# Editing an antibody Fv against a GIY-YIG domain protein

The target was a GIY-YIG domain-containing protein from the Parcubacteria group.

Target sequence: MYFLYVLKSIERGRRYIGIAKDIDKRLFEHNSGRVRSTKAYIPWHVVHKEVYDTKMDARNREAELKRHSWKRNELFNSLGI

Starting Fv, numbered sequentially along each chain: VH: QVQLLESGAVLARPGTSVKISCKASGFNIIGYAIHWVKQRPGQGLEWIGGNNLEEDETMYDPKFQGRVTITADTSTSTVFMELSSLRSEDTAVYYCARRRNTAFAYWGQGTLVTVSS VL: DIQMTQSPSSLSASVGDRVTITCKASQDIYRMLSWYQQKPEKAPKSLIYYANLLADGVPSRFSGSGSGTDYTLTISSLQPEDFATYYCLQLLKFPKTFGGGTKVEIK

A model of the two together, with the target as the first chain:
Amino acid sequence: MYFLYVLKSIERGRRYIGIAKDIDKRLFEHNSGRVRSTKAYIPWHVVHKEVYDTKMDARNREAELKRHSWKRNELFNSLGI
Amino acid sequence: QVQLLESGAVLARPGTSVKISCKASGFNIIGYAIHWVKQRPGQGLEWIGGNNLEEDETMYDPKFQGRVTITADTSTSTVFMELSSLRSEDTAVYYCARRRNTAFAYWGQGTLVTVSS
Amino acid sequence: DIQMTQSPSSLSASVGDRVTITCKASQDIYRMLSWYQQKPEKAPKSLIYYANLLADGVPSRFSGSGSGTDYTLTISSLQPEDFATYYCLQLLKFPKTFGGGTKVEIK
């Protein structure tokens, strides 16, 4: 079981999209400065998650949101983020 | 693009088995679960099970556990559902489906199985 | 298992009517819910994913709302092609579970 997740920086308003098998473990890695792309905007919190049956399903959703700004905006608007 | 093509209708006797195929095109079945859905005449939709070839694992609804087997042949891009010990209440249309996002976006055309004496 | 209670089981409506269909989950499903339309002798068609996002090519008269355990499909102005049976599906947990369906008929 895999998750698509969205983080939001508590203080900076920046968002990050990723996938993980364990969101809590992955959030800890982000907030510990172990992820180069996100360490400048610590602290982060999870603002959205989706559950997928396979890693590939989750990766396709991630790619869709990263590649297509209108899909990403549709999601963020629906969540008020 | 993504297509799911199911095998033809089946007439079966009670107590026998049926094996339905779902041939996938436009994607690699190793990376995507194929789900199976039952619909009795005039009734609603019922989830049966789904495979996960990445982790070599199959999930079944407990109501079907022990009578249904989902298998795959990656060389032919085909997923199979076998239902054993057939009864009259197994008369139904059986769909295969694949997710996109949080929905079953792709469906086979359905396979009618008729169980009669 | 997560039970999905869909209501009403059927309704009669006229072209132009606003139609509302509800699904209630036995526990929080965190918007992991989708809506489907099915016409006789056809496979279901995906309408809504993630509770309120339109699938590609679905007319904007269809909308979804809700969170937690309570979810709603709305058709703002019913068209002749919308007479069908509608289903919700939760995709949070195995076994995946459908609502019982709502048949929308011509008044």

All structures and binding changes here were computed by a prediction model, not measured.

## Mutant 1: VL Y50F and L91Y

VL Tyr50 hydrogen-bonded to target His48 and lay against His48, Glu50 and Leu75, while VL Leu91 grazed target Val51. Computed binding went down, and the starting design remained the template. The model found no reliable placement for the mutant, so either the missing hydroxyl or the added bulk at 91 could have been responsible.

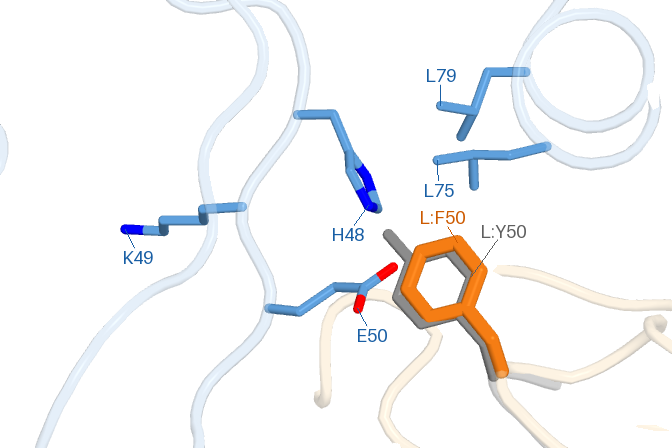
VL Y50F near target His48, Glu50 and Leu75, with the old side chain gray, the new one orange and target residues blue. Throughout, dashed lines are the polar contacts of just the one model drawn; the discussion ignores those that don't recur across predictions.

## Mutant 2: VL Y50Q and L92G

These edits replaced the same tyrosine and removed the side chain of VL Leu92, which rested on target Val51. The modelled interface improved greatly, and this became the template.

Gln50 hydrogen-bonded to target Glu50, Tyr52 and Arg61, while Gly92 only brushed Val51. VH Asn101 gained a hydrogen bond to target Tyr52, and VL Arg31 a salt bridge to target Glu74, although VH Arg100 lost its bridge to target Glu64. A flexible amide that both donates and accepts hydrogen bonds plausibly suited this polar patch, but neither edit was tested alone.

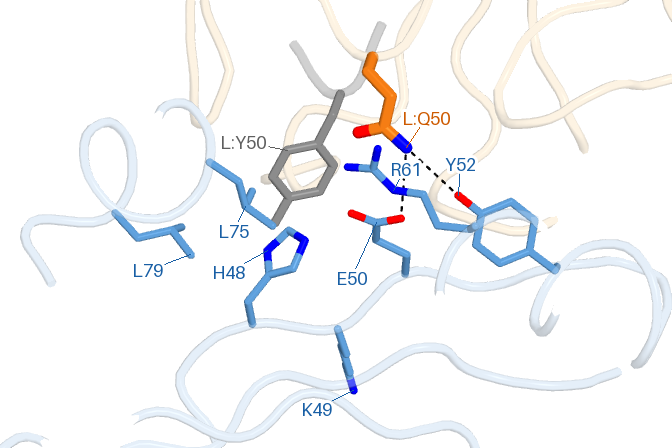
VL Y50Q among target His48, Glu50, Tyr52, Arg61 and Leu75.

## Mutant 3: VH G31N and VL L91Q

VH Gly31 made a backbone hydrogen bond to target Thr54, and VL Leu91 sat at the edge of target Val51. The pair was predicted to diminish binding sharply. With no dependable docking to inspect, the contacts could not explain why.

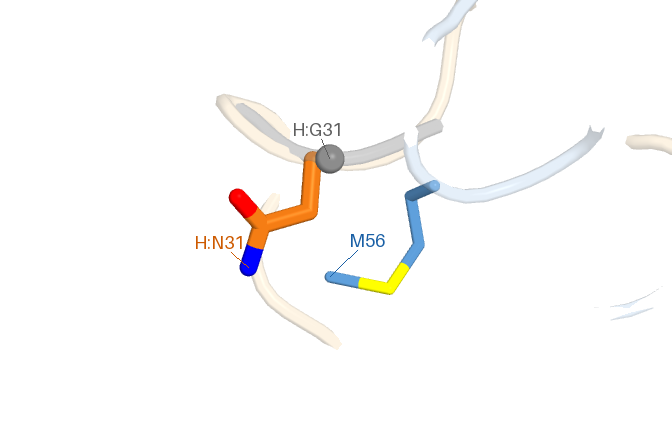
VH G31N near target Met56, with the mutant laid onto the template's pose.

## Mutant 4: VL M32E

VL Met32 nestled against target Glu50, Val51 and Tyr52. Swapping it for glutamate was predicted to destabilize the complex.

Glu32 hydrogen-bonded to the Val51 backbone but gave up Tyr52. VH Asn101 lost its bonds to target Tyr52 and Glu64, and the bridge from VL Arg31 to target Glu74 broke. A carboxylate beside Glu50 probably fitted worse than neutral methionine and unsettled its neighbors.

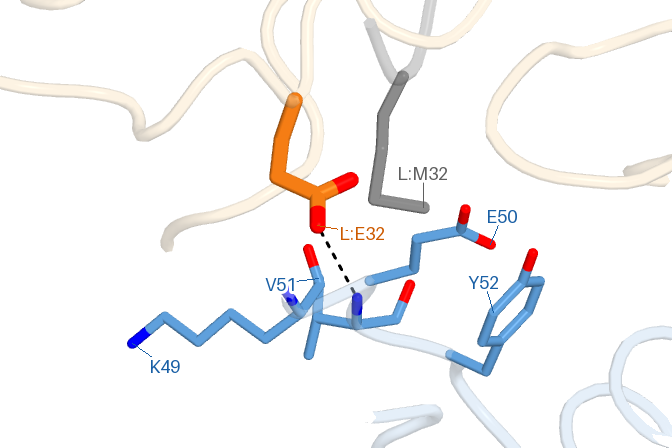
VL M32E beside target Glu50, Val51 and Tyr52.

## Mutant 5: VH R99D

VH Arg99 formed a salt bridge with target Asp53, hydrogen-bonded to the Val51 backbone and leaned on Tyr52. Computed binding went down steeply, and no trustworthy pose emerged. Aspartate was presumably too short for those contacts, and its charge would have repelled Asp53.

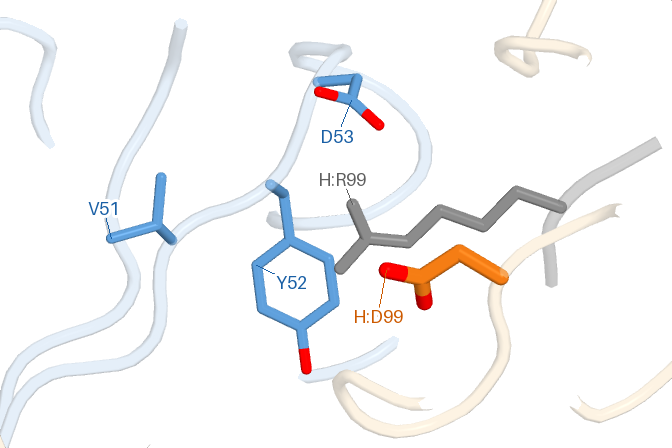
VH R99D beside target Val51, Tyr52 and Asp53.

## Mutant 6: VH N52E and VL Q50Y

VH Asn52 hydrogen-bonded to the backbone of target Asp53 and touched Thr54. VL Gln50 bonded to target Glu50, Tyr52 and Arg61. The modelled interface deteriorated badly, leaving the binder's placement uncertain. Restoring tyrosine likely sacrificed the glutamine's network, while glutamate would have brought negative charge near Asp53.

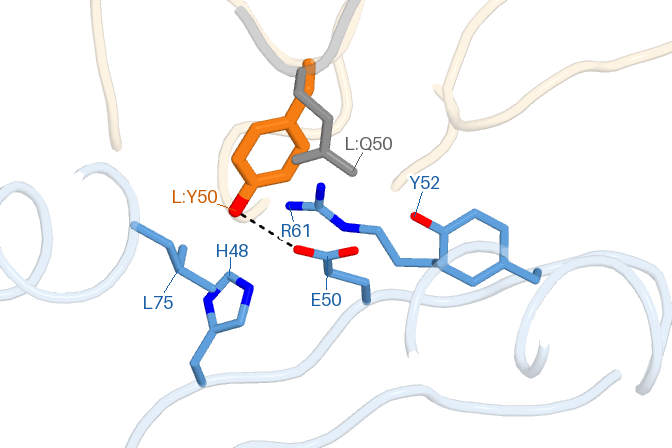
VL Q50Y among target His48, Glu50, Tyr52, Arg61 and Leu75.

## Mutant 7: VH G31Y

VH Gly31 held target Thr54 through a backbone hydrogen bond alone. Tyrosine there was predicted to boost binding, and the mutant became the template.

Tyr31 kept that bond and laid its side chain against target Met56. Aromatic rings pair well with methionine, which likely explained the gain. Lack of room at 31 was therefore an unlikely explanation for mutant 3.

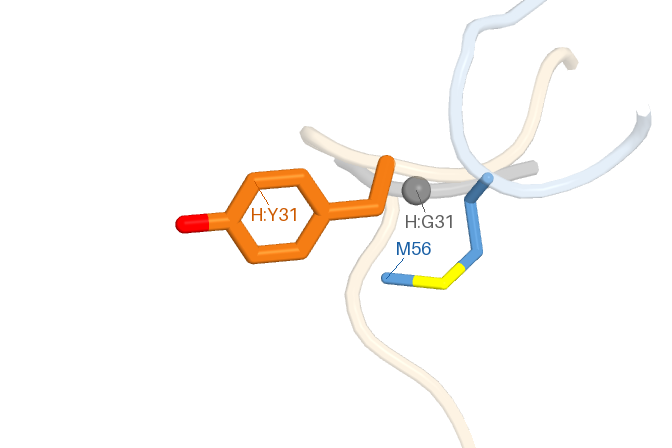
VH G31Y next to target Met56.

## Mutant 8: VL M32E and G92L

VL Met32 covered target Glu50, Val51 and Tyr52, and VL Gly92 hardly reached Val51. Together the edits were predicted to destabilize the complex severely.

Glu32 behaved as before, again with the loss of the VH Asn101 bond to target Tyr52 and the VL Arg31 bridge to target Glu74. Leu92 merely skimmed target Met1 and Val51, apparently offering little in return.

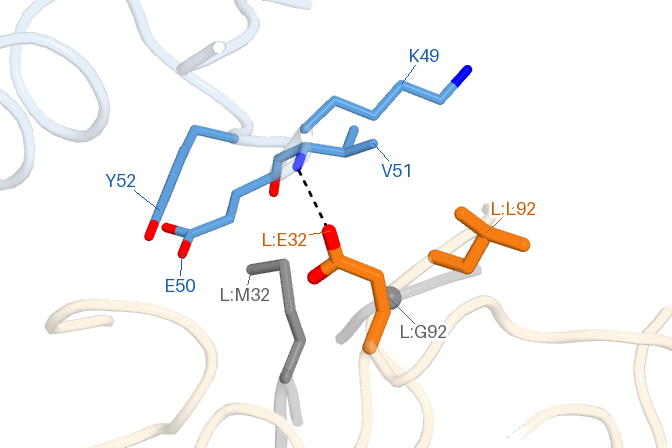
VL M32E and G92L near target Lys49, Glu50, Val51 and Tyr52.

## Mutant 9: VL M32E and N52V

Here the Met32 edit, beside target Glu50, Val51 and Tyr52, came with replacement of VL Asn52, which hydrogen-bonded to target Glu74. Computed binding went down.

Val52, whose side chain cannot donate a hydrogen bond, only grazed target Ser78. The losses seen with Glu32 in mutant 4 also recurred, so valine's own cost was unclear.

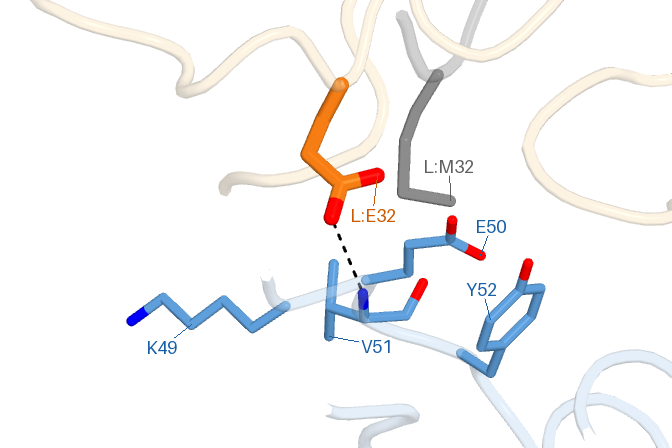
VL M32E near target Lys49, Glu50, Val51 and Tyr52.

## Mutant 10: VL Y30E and G92L

VL Tyr30 lightly touched target His48 and Lys49, as VL Gly92 did Val51. The modelled interface deteriorated.

Glu30 formed a salt bridge with Lys49, but Leu92 added no real packing, and VH Asn101 lost its bonds to target Tyr52 and Glu64. The new charge pair may have been worth less than that network.

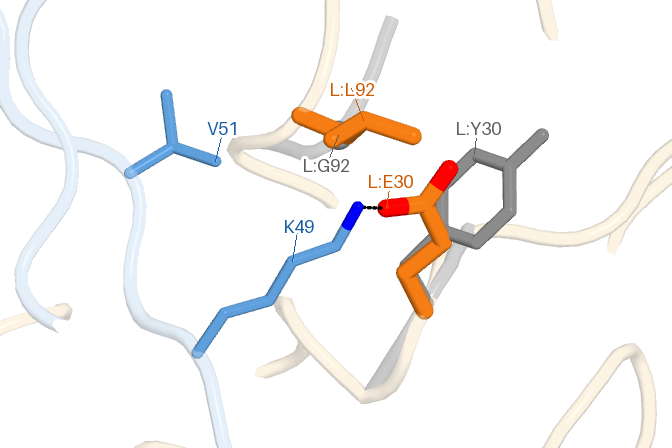
VL Y30E and G92L near target Lys49 and Val51, with the template laid onto the mutant's pose.

## Mutant 11: VH A33L and N52D

VH Ala33 lay loosely by target Asp53 and Thr54, where VH Asn52 bonded to the Asp53 backbone and touched Thr54. These edits were predicted to diminish binding greatly.

Leu33 settled against Thr54, but Asp52 lost the backbone bond. Like glutamate in mutant 6, it lacked the amide donor and was negatively charged near Asp53. That probably hurt, though crowding by leucine could have contributed.

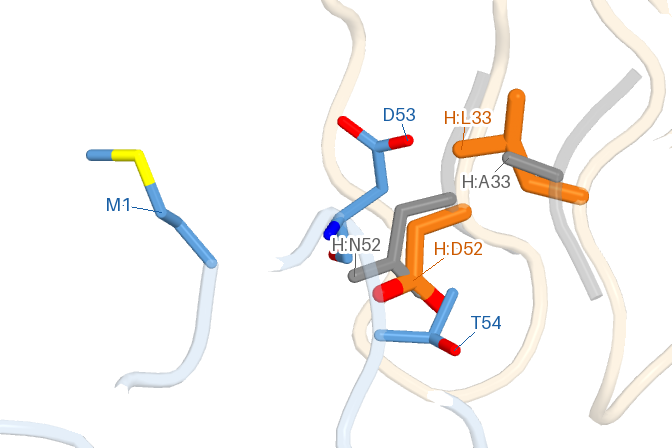
VH N52D and A33L near target Met1, Asp53 and Thr54.

## Mutant 12: VH H35R

VH His35 hydrogen-bonded to target Asp53. With arginine, computed binding went far down, and the model could not settle on a pose. The charge looked complementary, but VH Arg99 and VL Lys96 already paired with Asp53, so another long cation may have crowded the site.

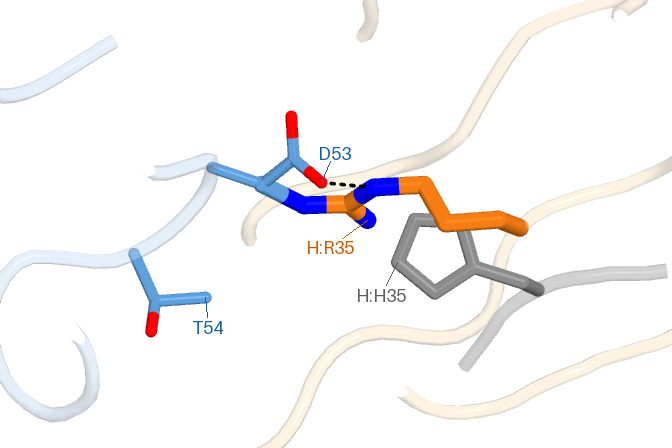
VH H35R near target Asp53 and Thr54.

## Mutant 13: VL L91D and G92R

VL Leu91 and Gly92 both had only marginal contact with target Val51. Making them charged was predicted to destabilize the complex drastically, and no credible docking resulted. Charges beside valine may have been costly, or Leu91 may have supported the binder's own loops.

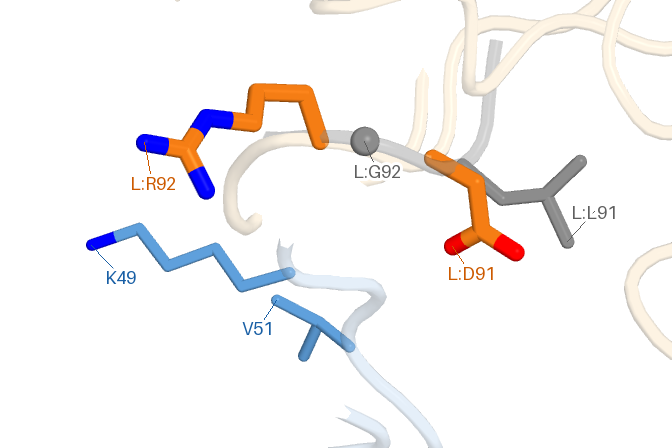
VL G92R and L91D near target Lys49 and Val51.

## Mutant 14: VL Y30E and N52Y

VL Tyr30 skimmed target His48 and Lys49, and VL Asn52 hydrogen-bonded to target Glu74. The pair was predicted to stabilize the complex and was carried forward as the template.

Tyr52 of VL kept a hydrogen bond to Glu74 and added packing against it. Glu30 stayed peripheral, forming no salt bridge this time. The tyrosine looked the likelier contributor, although it was never isolated.

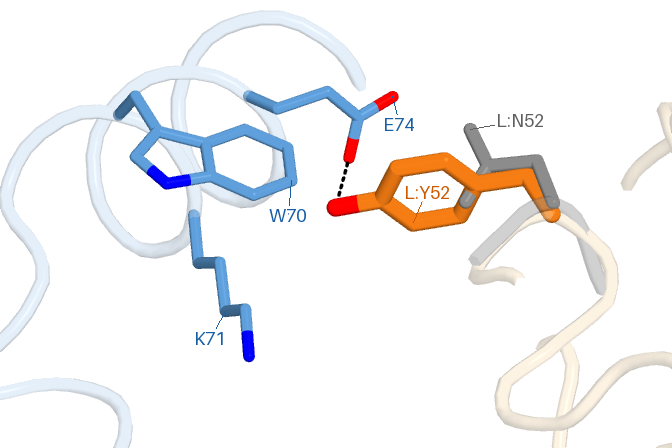
VL N52Y near target Trp70, Lys71 and Glu74.

## Mutant 15: VL I29V and M32E

VL Ile29 had no lasting target contact, while VL Met32 now rested on target Glu50 and Val51. The modelled interface deteriorated sharply.

Val29 also stayed clear of the target. Glu32 bonded to the Val51 backbone, and the familiar losses at VH Asn101 and VL Arg31 followed, pointing mainly to the glutamate.

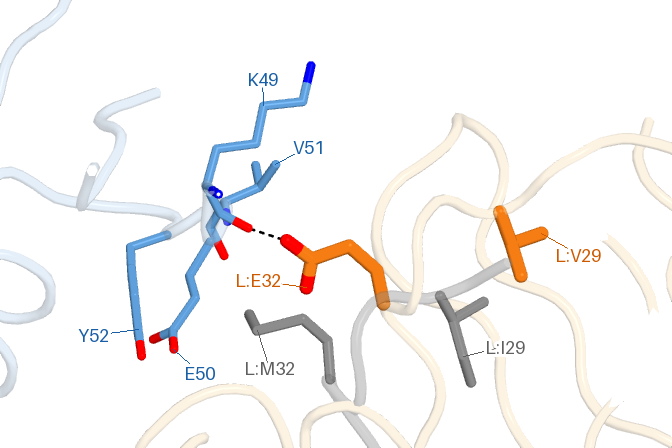
VL M32E and I29V near target Lys49, Glu50, Val51 and Tyr52.

## Mutant 16: VH T102G

VH Thr102 just brushed target Tyr52. Removing its side chain was predicted to diminish binding.

Gly102 made no persistent contact. Neighboring VH Asn101 lost its bond to target Tyr52, and VL Gln50 its bond to target Arg61. Threonine may have steadied the loop in a way that flexible glycine could not.

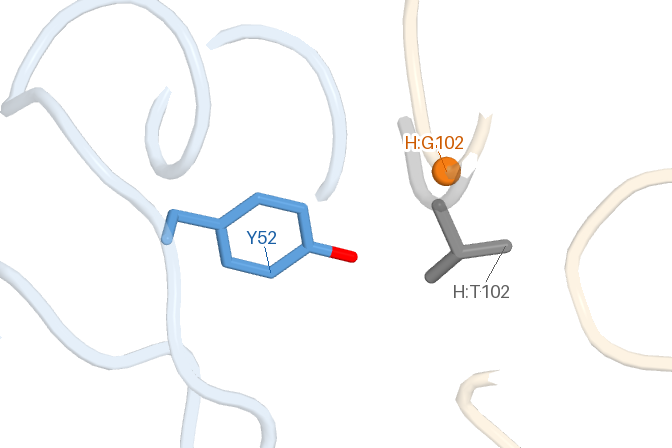
VH T102G near target Tyr52.

## Mutant 17: VH T58I and VL M32E

VH Thr58 made no regular target contact, and VL Met32 lay on target Glu50 and Val51. Computed binding went down substantially.

Ile58 remained off the interface, and Glu32 traded packing on Val51 for a backbone bond. New salt bridges joined VH Arg100 to target Glu64 and VL Glu30 to target Lys49, but apparently could not offset the recurring losses at VH Asn101 and VL Arg31.

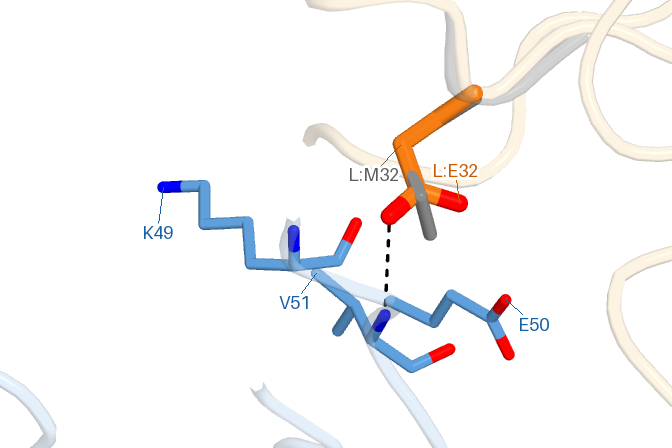
VL M32E near target Lys49, Glu50 and Val51, with the template laid onto the mutant's pose.

## What this target wants

Mutant 14 was the best design overall, carrying VH G31Y and VL Y30E, Y50Q, N52Y and L92G. Its modelled interface was confident and greatly improved over the start.

Final sequence: VH: QVQLLESGAVLARPGTSVKISCKASGFNIIYYAIHWVKQRPGQGLEWIGGNNLEEDETMYDPKFQGRVTITADTSTSTVFMELSSLRSEDTAVYYCARRRNTAFAYWGQGTLVTVSS VL: DIQMTQSPSSLSASVGDRVTITCKASQDIERMLSWYQQKPEKAPKSLIYQAYLLADGVPSRFSGSGSGTDYTLTISSLQPEDFATYYCLQLGKFPKTFGGGTKVEIK

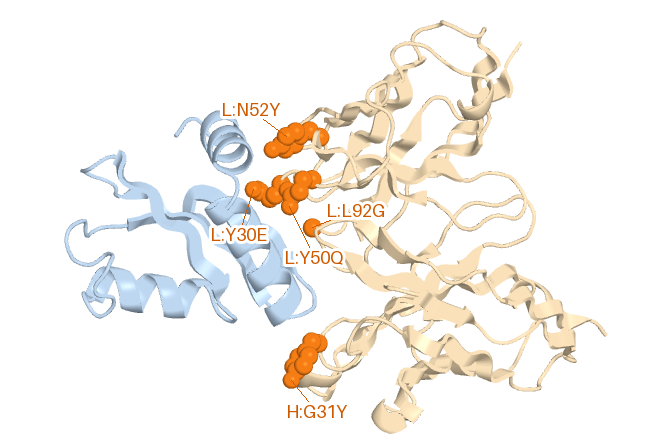
The final complex, with the target pale blue, the binder pale orange and side chains that differ from the start as orange spheres.

The predictions favored surrounding target Asp53 with the cations VH Arg99 and VL Lys96, a compact VH His35, and a neutral amide at VH 52 for its backbone. Target Glu50, Tyr52, Arg61 and Glu64 suited the amides VL Gln50 and VH Asn101, with Thr102 next door and neutral VL Met32 over Glu50 and Val51. Tyrosine was favored at VH 31, against target Met56, and probably at VL 52, which shared target Glu74 with VL Arg31.

The predictions argued against acids at VL 32 and VH 99, and probably VH 52, as well as arginine at VH 35 and glycine at VH 102. Every mutant that changed VL Leu91 or enlarged VL Gly92 fared worse, though each carried another edit too. Extra salt bridges did not raise computed binding when they came at the expense of the hydrogen bonds around target Tyr52.